# Fitting a nanobody to a bacterial N-acetyltransferase domain

How does a binder grip a surface that mixes charge and grease? On this bacterial N-acetyltransferase domain-containing protein, the site spans a strand of alternating hydrophobic and charged side chains, along with helices bearing aromatic and acidic ones. Our binder, a 117-residue nanobody, has to cover the nonpolar patches without stranding the charges.

Target sequence: MIDDKDIEIRVMVEADRFFFIRWLLDPDVLRWYPMNNLKEIEDASRMWLTYARMGAAYTMLYKGEVAGMTLIYLSPYEKLKHQALFPIIVDEKQRGKGLGTKLMHYMMHEAKHTHGISLLHLEVYEGNPAKRLYERLGFTEYGRHLKFFKEEGGKYRDKILMEISLDGRT

Starting nanobody: QVQLQESGGGLVQAGGSLRLSCKASGIDLSLLRTTWYRQAPGKERELVALIYRTGVIYTVDSVKGRFTISRDNVQNTVYLEMNNLKPEDTAVYYCNAFIIIELEHYWGQGTQVTVSS

Computed backbone of the complex, before any changes:
């Protein structure tokens, strides 16, 4: 059960780094992201803040608590400014409530209407349940990097490349 | 019925100041994201500053330090305080209220700001 009035989404602020770092220190979360240790997680958190200064990194609150974050990788190159990658993370304890969908809709709306993005694309590792969310939102797979990611224990996973056009979307 | 009414525009000399007001009826701005946009002749409308329901503010670099957005919940009004105005700030300024969960926008009719040299 989710009440849409309980959701707020705003630009990311410095204090939100605490939640980002805490979430990614969980190995069950970190396995889906390229960072390997605390140093890399902290560096990523600071990079996210640089996009917040451009109005392109967002924090979602659910019932007043930080519950998710996303960002739009805005390109400095004119030829590439129409397109962007994005990462997204939702607090594990808050999953299963549709919060990822709400955050995705907000990010996609801001990408198009605030930042002029017409093509969103993403990278997701094989086996990550987030792929089903992206499919439901209309993203389509356009490629794979085979054996891109080596897990502990020696098993490999593909990196799956997906995209969606924002043209004609409200 | 939802209405947003901008006021406070006008003609001002470069270096001057203006305060724009966006007064709302039929909707509570303390529960919404409110944004000031501007549109100069022949240009696309651009975001200037916004204030989220939480009170968090974002201001674009081109006006940062010169423009300040604020909200008065008692008056149900959002302001844009504009200082050190430049001729390139000349535009029609629009107030926008945004319902995040419904992805719905409400627009005012705009107020003209003209900055002379």
């Amino acid at each position: 059960m989710i009440d849409d009035k309980d959701i707020e989404i705003r630009v990311m602020v410095e204090a939100d780094r605490f939640f980002f770092i805490r979430w990614l220190l969980d190995p069950d979360v970190l396995r889906w992201y390229p960072m390997n240790n605390l140093k890399e997680i902290e560096d990523a958190s600071r990079m996210w803040l640089t996009y917040a200064r451009m109005g392109a990194a967002y924090t979602m609150l659910y019932k007043g608590e930080v519950a998710g974050m996303t960002l739009i990788y805005l390109s400095p190159y004119e030829k590439l400014k129409h397109q962007a990658l994005f990462p997204i993370i939702v607090d594990e304890k808050q999953r299963g409530k549709g919060l990822g969908t709400k955050l995705m809709h907000y990010m996609m709306h801001e990408a198009k209407h605030t930042h002029g993005i017409s093509l969103l694309h993403l990278e997701v590792y094989e086996g990550n349940p987030a792929k089903r969310l992206y499919e439901r939102l209309g993203f389509t797979e356009y490629g794979r990097h085979l054996k891109f990611f080596k897990e502990e224990g020696g098993k490999y996973r593909d990196k799956i490349l997906m995209e969606i056009s924002l043209d004609g979307r409200t | 019925q939802v209405q947003l009414q901008e006021s406070g525009g006008g003609l001002v000399q470069a270096g001057g100041s203006l305060r724009l007001s966006c007064k709302a009826s039929g909707i509570d701005l303390s529960l919404l994201r409110t944004t000031w946009y501007r549109q100069a002749p022949g240009k696309e409308r651009e975001l200037v500053a916004l204030i989220y329901r939480t009170g968090v503010i974002y201001t674009v670099d081109s006006v940062k330090g010169r423009f300040t957005i604020s909200r008065d919940n008692v008056q149900n009004t959002v302001y844009l305080e504009m200082n050190n105005l430049k001729p390139e700030d000349t535009a029609v300024y629009y107030c926008n209220a945004f319902i995040i969960i419904e992805l719905e926008h409400y627009w005012g009719q705009g107020t003209q700001v003209t900055v002379s040299s």

Numbering runs sequentially along each chain, with no antibody scheme. All structures and binding effects here come from computation, not measurement. Each step mutates the parent, meaning the best design so far.

## Step 1: histidine in place of Phe98

Problem: The binder's Phe98, in CDR3, rests against the target's helical Tyr106 and His109. True or false: with histidine here, the variant binds about as well as the parent?

Solution: False; predicted binding is far worse, and no reliable pose emerges. Histidine keeps a ring, but is probably too polar for this spot.

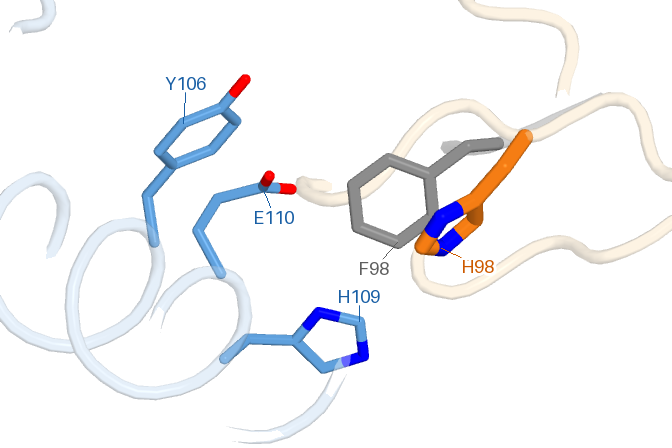
Histidine in place of Phe98 near the target's Tyr106, His109 and Glu110, with the old side chain gray, the new one orange and target residues blue. These views use one predicted model apiece and draw its polar contacts as dashes; only those that persist from model to model count as bonds in the text.

## Step 2: lysine in place of Arg33 and Tyr58, phenylalanine in place of Tyr52

Problem: The binder's Arg33, in CDR1, hydrogen-bonds to target Tyr106 and forms a salt bridge with Glu110. In CDR2, Tyr52 covers target Ile9, Arg10 and Val11, while Tyr58 covers target Met54 and Gly55. The tyrosines also hydrogen-bond to the backbones of Val11 and Met54, respectively. Is the triple variant predicted to bind more strongly?

Solution: No, it appears far weaker, and its placement is uncertain. All three hydrogen-bonding groups change together, so none can be singled out.

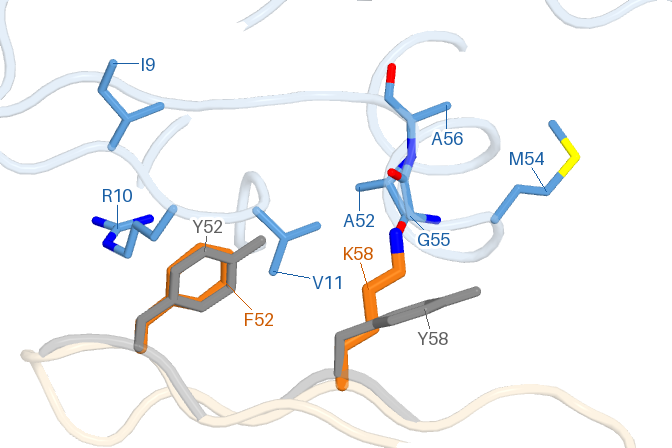
Phenylalanine in place of Tyr52 and lysine in place of Tyr58, overlaid on the parent's pose near target Ile9, Arg10, Val11 and Met54.

## Step 3: phenylalanine in place of Val56

Problem: The binder's Val56, in CDR2, touches target Arg10 and Val13. Does phenylalanine here loosen the hold?

Solution: Yes, the predicted hold is greatly reduced, with no convincing docked structure. The ring may be too bulky for the space valine fills.

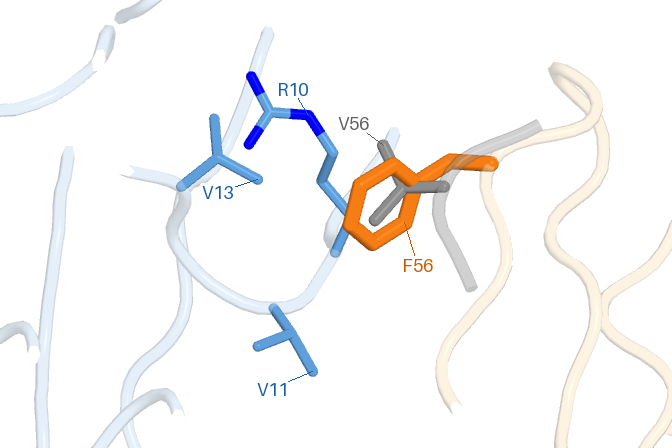
Phenylalanine in place of Val56, beside target Arg10, Val11 and Val13.

## Step 4: glutamine in place of Tyr58

Problem: The binder's Tyr58 lies against target Met54 and Gly55, hydrogen-bonding to the former's backbone. Does glutamine here leave binding about equal?

Solution: No, the variant is predicted to bind worse, and its pose is unsettled. Glutamine can hydrogen-bond, but probably cannot replace the ring's reach and broad face.

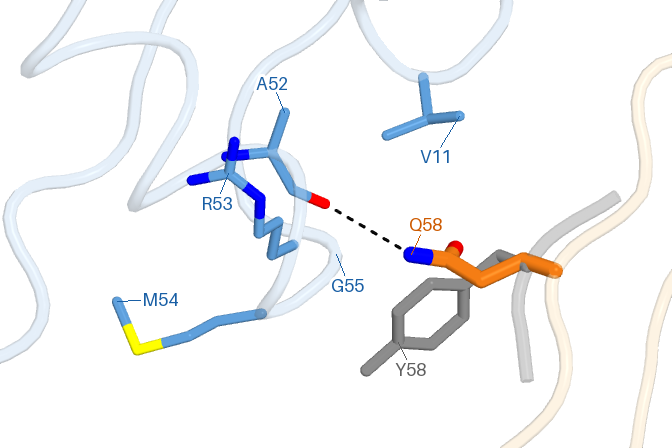
Glutamine in place of Tyr58, near target Arg53, Met54 and Gly55.

## Step 5: glutamate in place of Thr54

Problem: The binder's Thr54, in CDR2, sits against the target strand's Glu8 and Arg10. Is glutamate predicted to strengthen binding?

Solution: No, binding appears weaker, with no dependable pose. Repulsion from Glu8, or simply the longer side chain, may outweigh any attraction to Arg10.

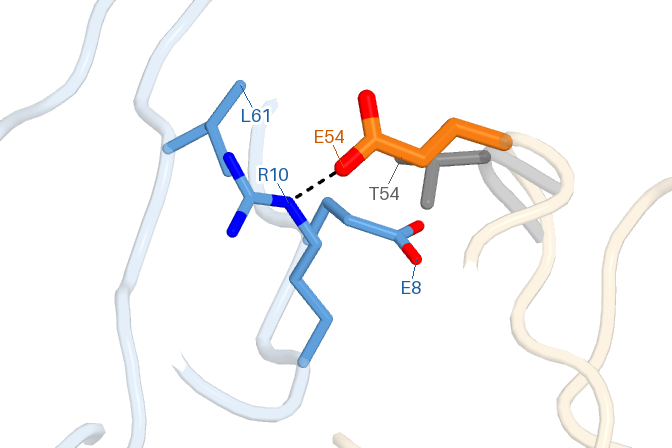
Glutamate in place of Thr54, near target Glu8 and Arg10.

## Step 6: tyrosine in place of Leu103

Problem: The binder's Leu103, in CDR3, leans on target His109. Does tyrosine weaken the grip?

Solution: Yes, the computed grip is much weaker, and the binder has no clear placement. A longer, rigid ring may fit poorly against the helix.

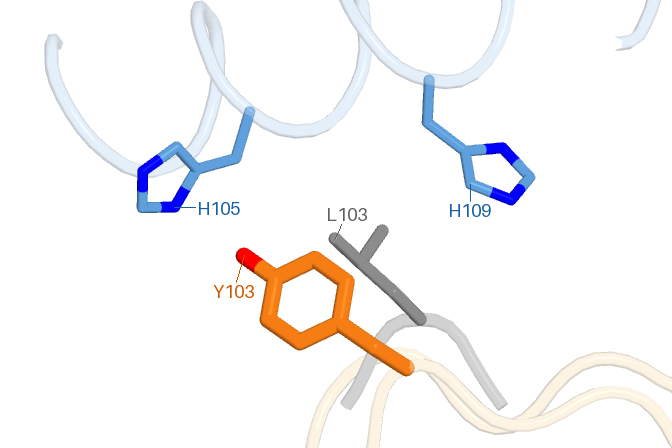
Tyrosine in place of Leu103, overlaid on the parent's pose beside target His105 and His109.

## Step 7: tyrosine in place of Arg33

Problem: The binder's Arg33 engages target Tyr106 and Glu110. True or false: a tyrosine variant binds about as well?

Solution: False; it is predicted to bind far worse and finds no trustworthy pose. A neutral ring cannot form the salt bridge to Glu110, which likely contributes.

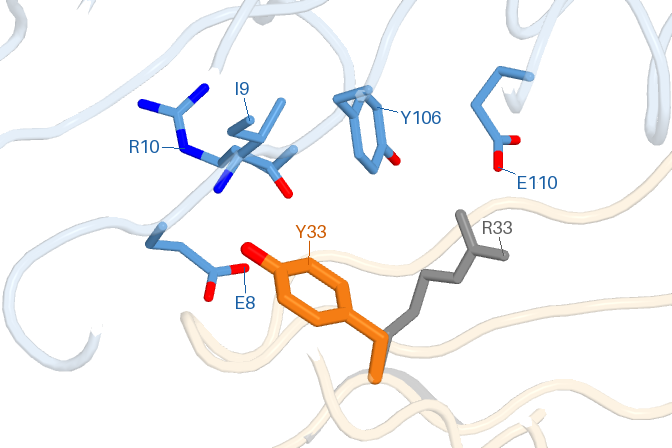
Tyrosine in place of Arg33, overlaid on the parent's pose near target Tyr106 and Glu110.

## Step 8: serine in place of Thr54, valine in place of Ile101, glutamine in place of Glu102

Problem: The binder's Thr54 touches target Glu8 and Arg10. In CDR3, Ile101 touches target Asp4 and Ile7, while Glu102 has no lasting partner. Is this variant predicted to bind more strongly?

Solution: Yes, it appears stronger and becomes the parent. Ser54 hydrogen-bonds to Glu8 through both side chain and backbone, Val101 adds contact with target Lys102, and Gln102 hydrogen-bonds to Asp4. The binder's Arg53 loses its salt bridge to Glu8. Removing a negative charge near Asp4 plausibly helps, but the three mutations' effects cannot be separated.

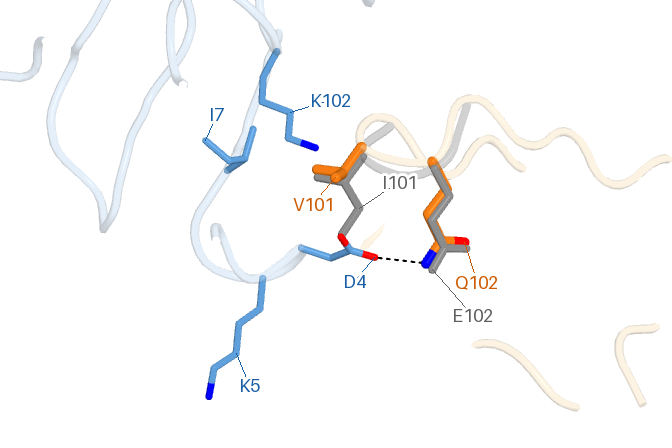
Valine in place of Ile101 and glutamine in place of Glu102, near target Asp4, Ile7 and Lys102.

## Step 9: methionine in place of Ser54, histidine in place of Tyr58, phenylalanine in place of Ile100

Problem: The binder's Ser54 hydrogen-bonds to target Glu8, Tyr58 covers target Met54 and Gly55, and Ile100 in CDR3 meets target Ile9 and Tyr106. Do these mutations reduce the hold?

Solution: Yes, the predicted hold falls sharply, leaving the pose unresolved. Crowding at 54 or 100 could be responsible, as could the smaller ring at 58.

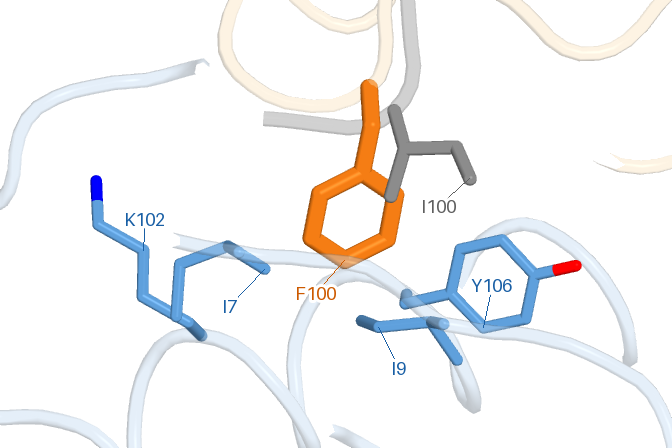
Phenylalanine in place of Ile100, overlaid on the parent's pose among target Ile7, Ile9, Lys102 and Tyr106.

## Step 10: histidine in place of Ile99

Problem: The binder's Ile99, in CDR3, only grazes target Asp4. Does a histidine variant bind about equally?

Solution: No, it is predicted to bind better and becomes the parent. His99 settles against Asp4, where a polar ring may be more welcome than a hydrocarbon. Elsewhere, binder Tyr58 gains hydrogen bonds to the backbone of target Arg53 and Gly55. Binder Ser54 trades a hydrogen bond to Glu8 for packing, while binder Arg53 and Val56 slip off Glu8 and Val13, respectively.

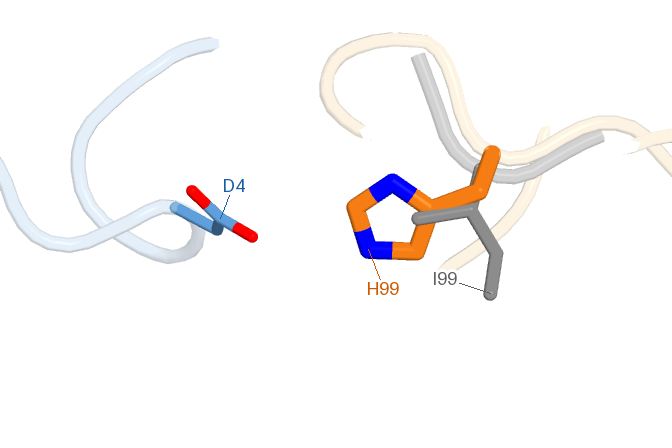
Histidine in place of Ile99, beside target Asp4.

## Step 11: valine in place of Ile100

Problem: The binder's Ile100 now contacts target Ile7, Glu8, Ile9 and Tyr106. Is valine predicted to bind more strongly?

Solution: Yes, it appears stronger and is carried forward. Val100 touches only Ile9 and Tyr106, but binder Val56 regains Val13 and Leu103 reaches Tyr106. Binder Tyr58's new hydrogen bonds and Ser54's packing disappear. Trimming one carbon may let the loop seat more comfortably, though the contacts alone do not establish this.

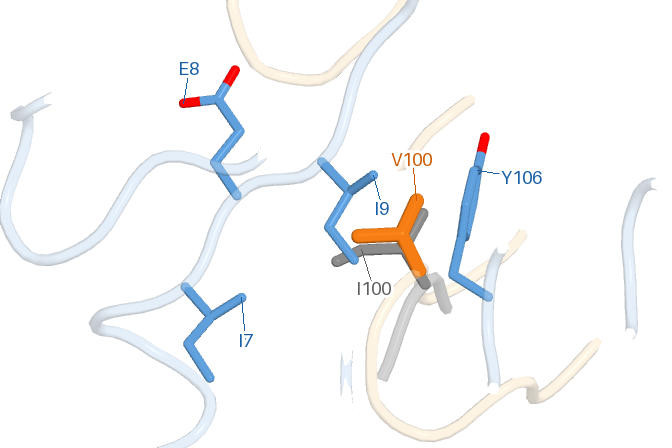
Valine in place of Ile100, among target Ile7, Glu8, Ile9 and Tyr106.

## Step 12: proline in place of Arg53, isoleucine in place of Ser54, alanine in place of Phe98

Problem: The binder's Arg53, in CDR2, hydrogen-bonds to target Lys5's backbone and lies against Glu8. Ser54 hydrogen-bonds to Glu8, and Phe98 touches target Tyr106 and His109. Do these mutations loosen the grip?

Solution: Yes, the modelled grip is far looser, with no credible pose. Two polar partners for the target and most of a hydrophobic side chain vanish together, so the cause stays ambiguous.

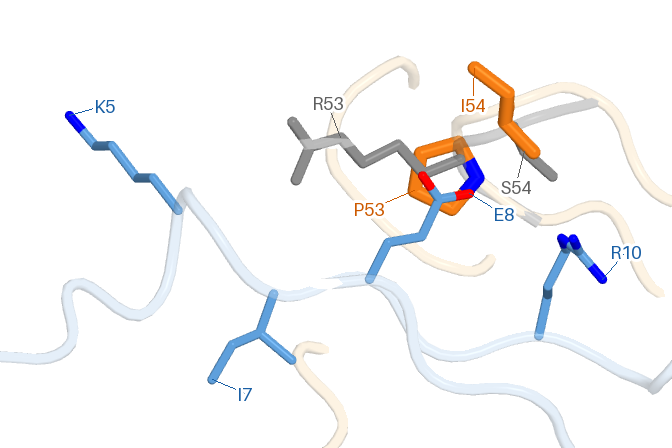
Proline in place of Arg53 and isoleucine in place of Ser54, overlaid on the parent's pose near target Lys5, Glu8 and Arg10.

## Step 13: methionine in place of Tyr52

Problem: The binder's Tyr52 spans target Ile9, Arg10 and Val11, hydrogen-bonding to Val11's backbone. True or false: methionine serves about equally well?

Solution: False; predicted binding is far worse. Met52 touches Glu8 and Arg10, abandoning Ile9, Val11 and the hydrogen bond. Binder His99 picks up contact with Asp4, but Val56 loses both its partners and Tyr58 its hydrogen bond to target Met54. The tyrosine thus seems to position much of CDR2.

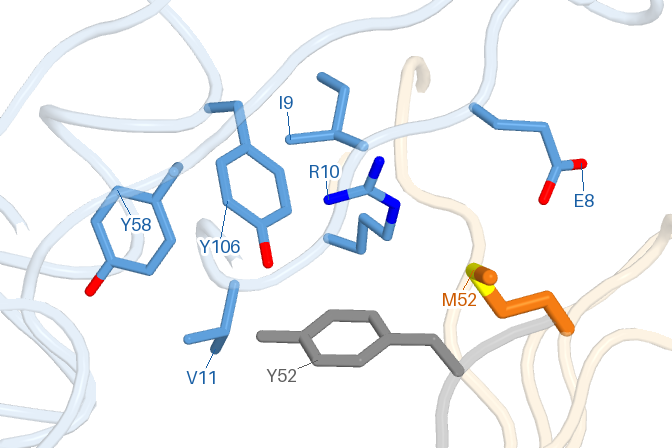
Methionine in place of Tyr52, near target Glu8, Ile9, Arg10 and Val11.

## Step 14: leucine in place of Phe98

Problem: The binder's Phe98 still rests on target Tyr106 and His109. Is leucine predicted to strengthen binding?

Solution: Yes, binding appears stronger, and this becomes the parent. Leu98 keeps only the His109 contact, so added packing does not explain the gain. Given histidine's result in step 1, this position may value hydrophobicity over aromaticity.

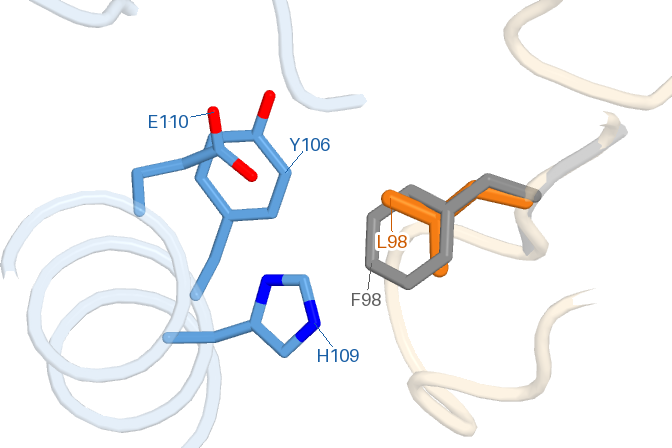
Leucine in place of Phe98, near target Tyr106, His109 and Glu110.

## Step 15: isoleucine in place of Tyr52, glycine in place of Ser54, threonine in place of Leu103

Problem: The binder's Tyr52 covers target Ile9, Arg10 and Val11 and now hydrogen-bonds to Tyr106. Ser54 merely brushes target Glu8 and Arg10, while Leu103 meets target His105, Tyr106 and His109. Do these mutations reduce the hold?

Solution: Yes, the predicted hold is much poorer, and the pose is in doubt. Step 13 makes the loss of Tyr52 a suspect, though the other mutations may contribute.

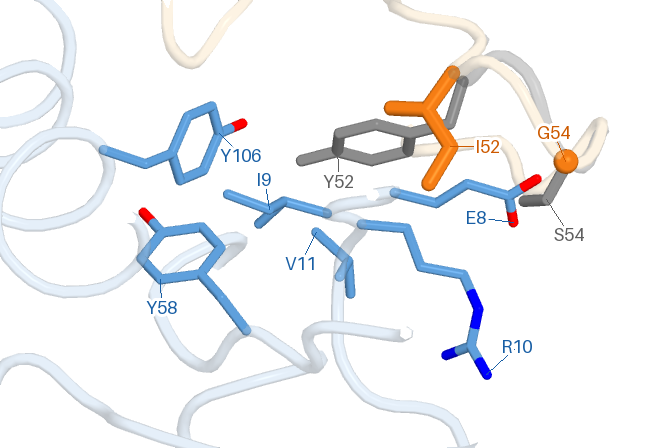
Isoleucine in place of Tyr52 and glycine in place of Ser54, overlaid on the parent's pose near target Glu8, Ile9, Arg10 and Tyr106.

## Step 16: alanine in place of Val56

Problem: The binder's Val56 touches target Arg10 and Val13. Does an alanine variant bind about equally?

Solution: No, it is predicted to bind worse. Ala56 keeps Arg10 but falls short of Val13. With phenylalanine also unfavorable, this position seems to need an intermediate size.

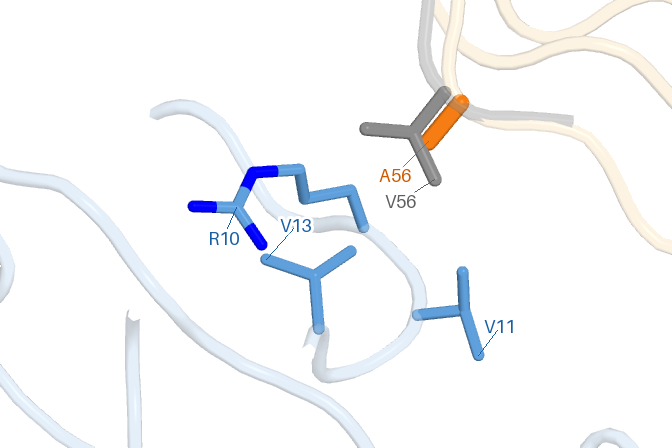
Alanine in place of Val56, beside target Arg10, Val11 and Val13.

## What this target wants

The best design comes from step 14 and carries Ser54, Leu98, His99, Val100, Val101 and Gln102. It is predicted to bind far better than the starting nanobody, with a confidently modelled interface.

Final nanobody: QVQLQESGGGLVQAGGSLRLSCKASGIDLSLLRTTWYRQAPGKERELVALIYRSGVIYTVDSVKGRFTISRDNVQNTVYLEMNNLKPEDTAVYYCNALHVVQLEHYWGQGTQVTVSS

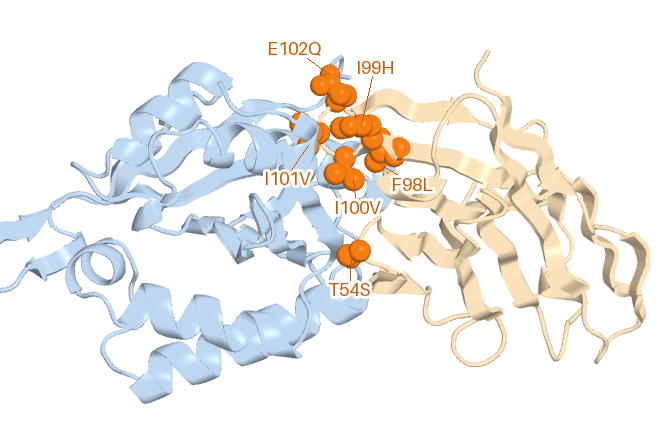
The final complex, with the target pale blue, the binder pale orange and side chains that differ from the start as orange spheres.

The predictions favor keeping the binder's Tyr52 across the target strand, Tyr58 against target Met54 and Gly55, and Arg33 paired with target Tyr106 and Glu110. Binder Arg53, again salt-bridged to target Glu8, and binder His105, hydrogen-bonded to target His109, also support the interface, though neither is tested alone.

Around these anchors, the predictions favor modest aliphatic side chains on the binder: valine at 56 and 100, and leucine at 98 and 103. Near the target's acidic Asp4 and Glu8, they favor histidine at 99 and, as a group, Ser54, Val101 and Gln102. They argue against large rings at 56 or 103, alanine at 56, histidine at 98, glutamate at 54, and giving up Arg33 or either anchoring tyrosine.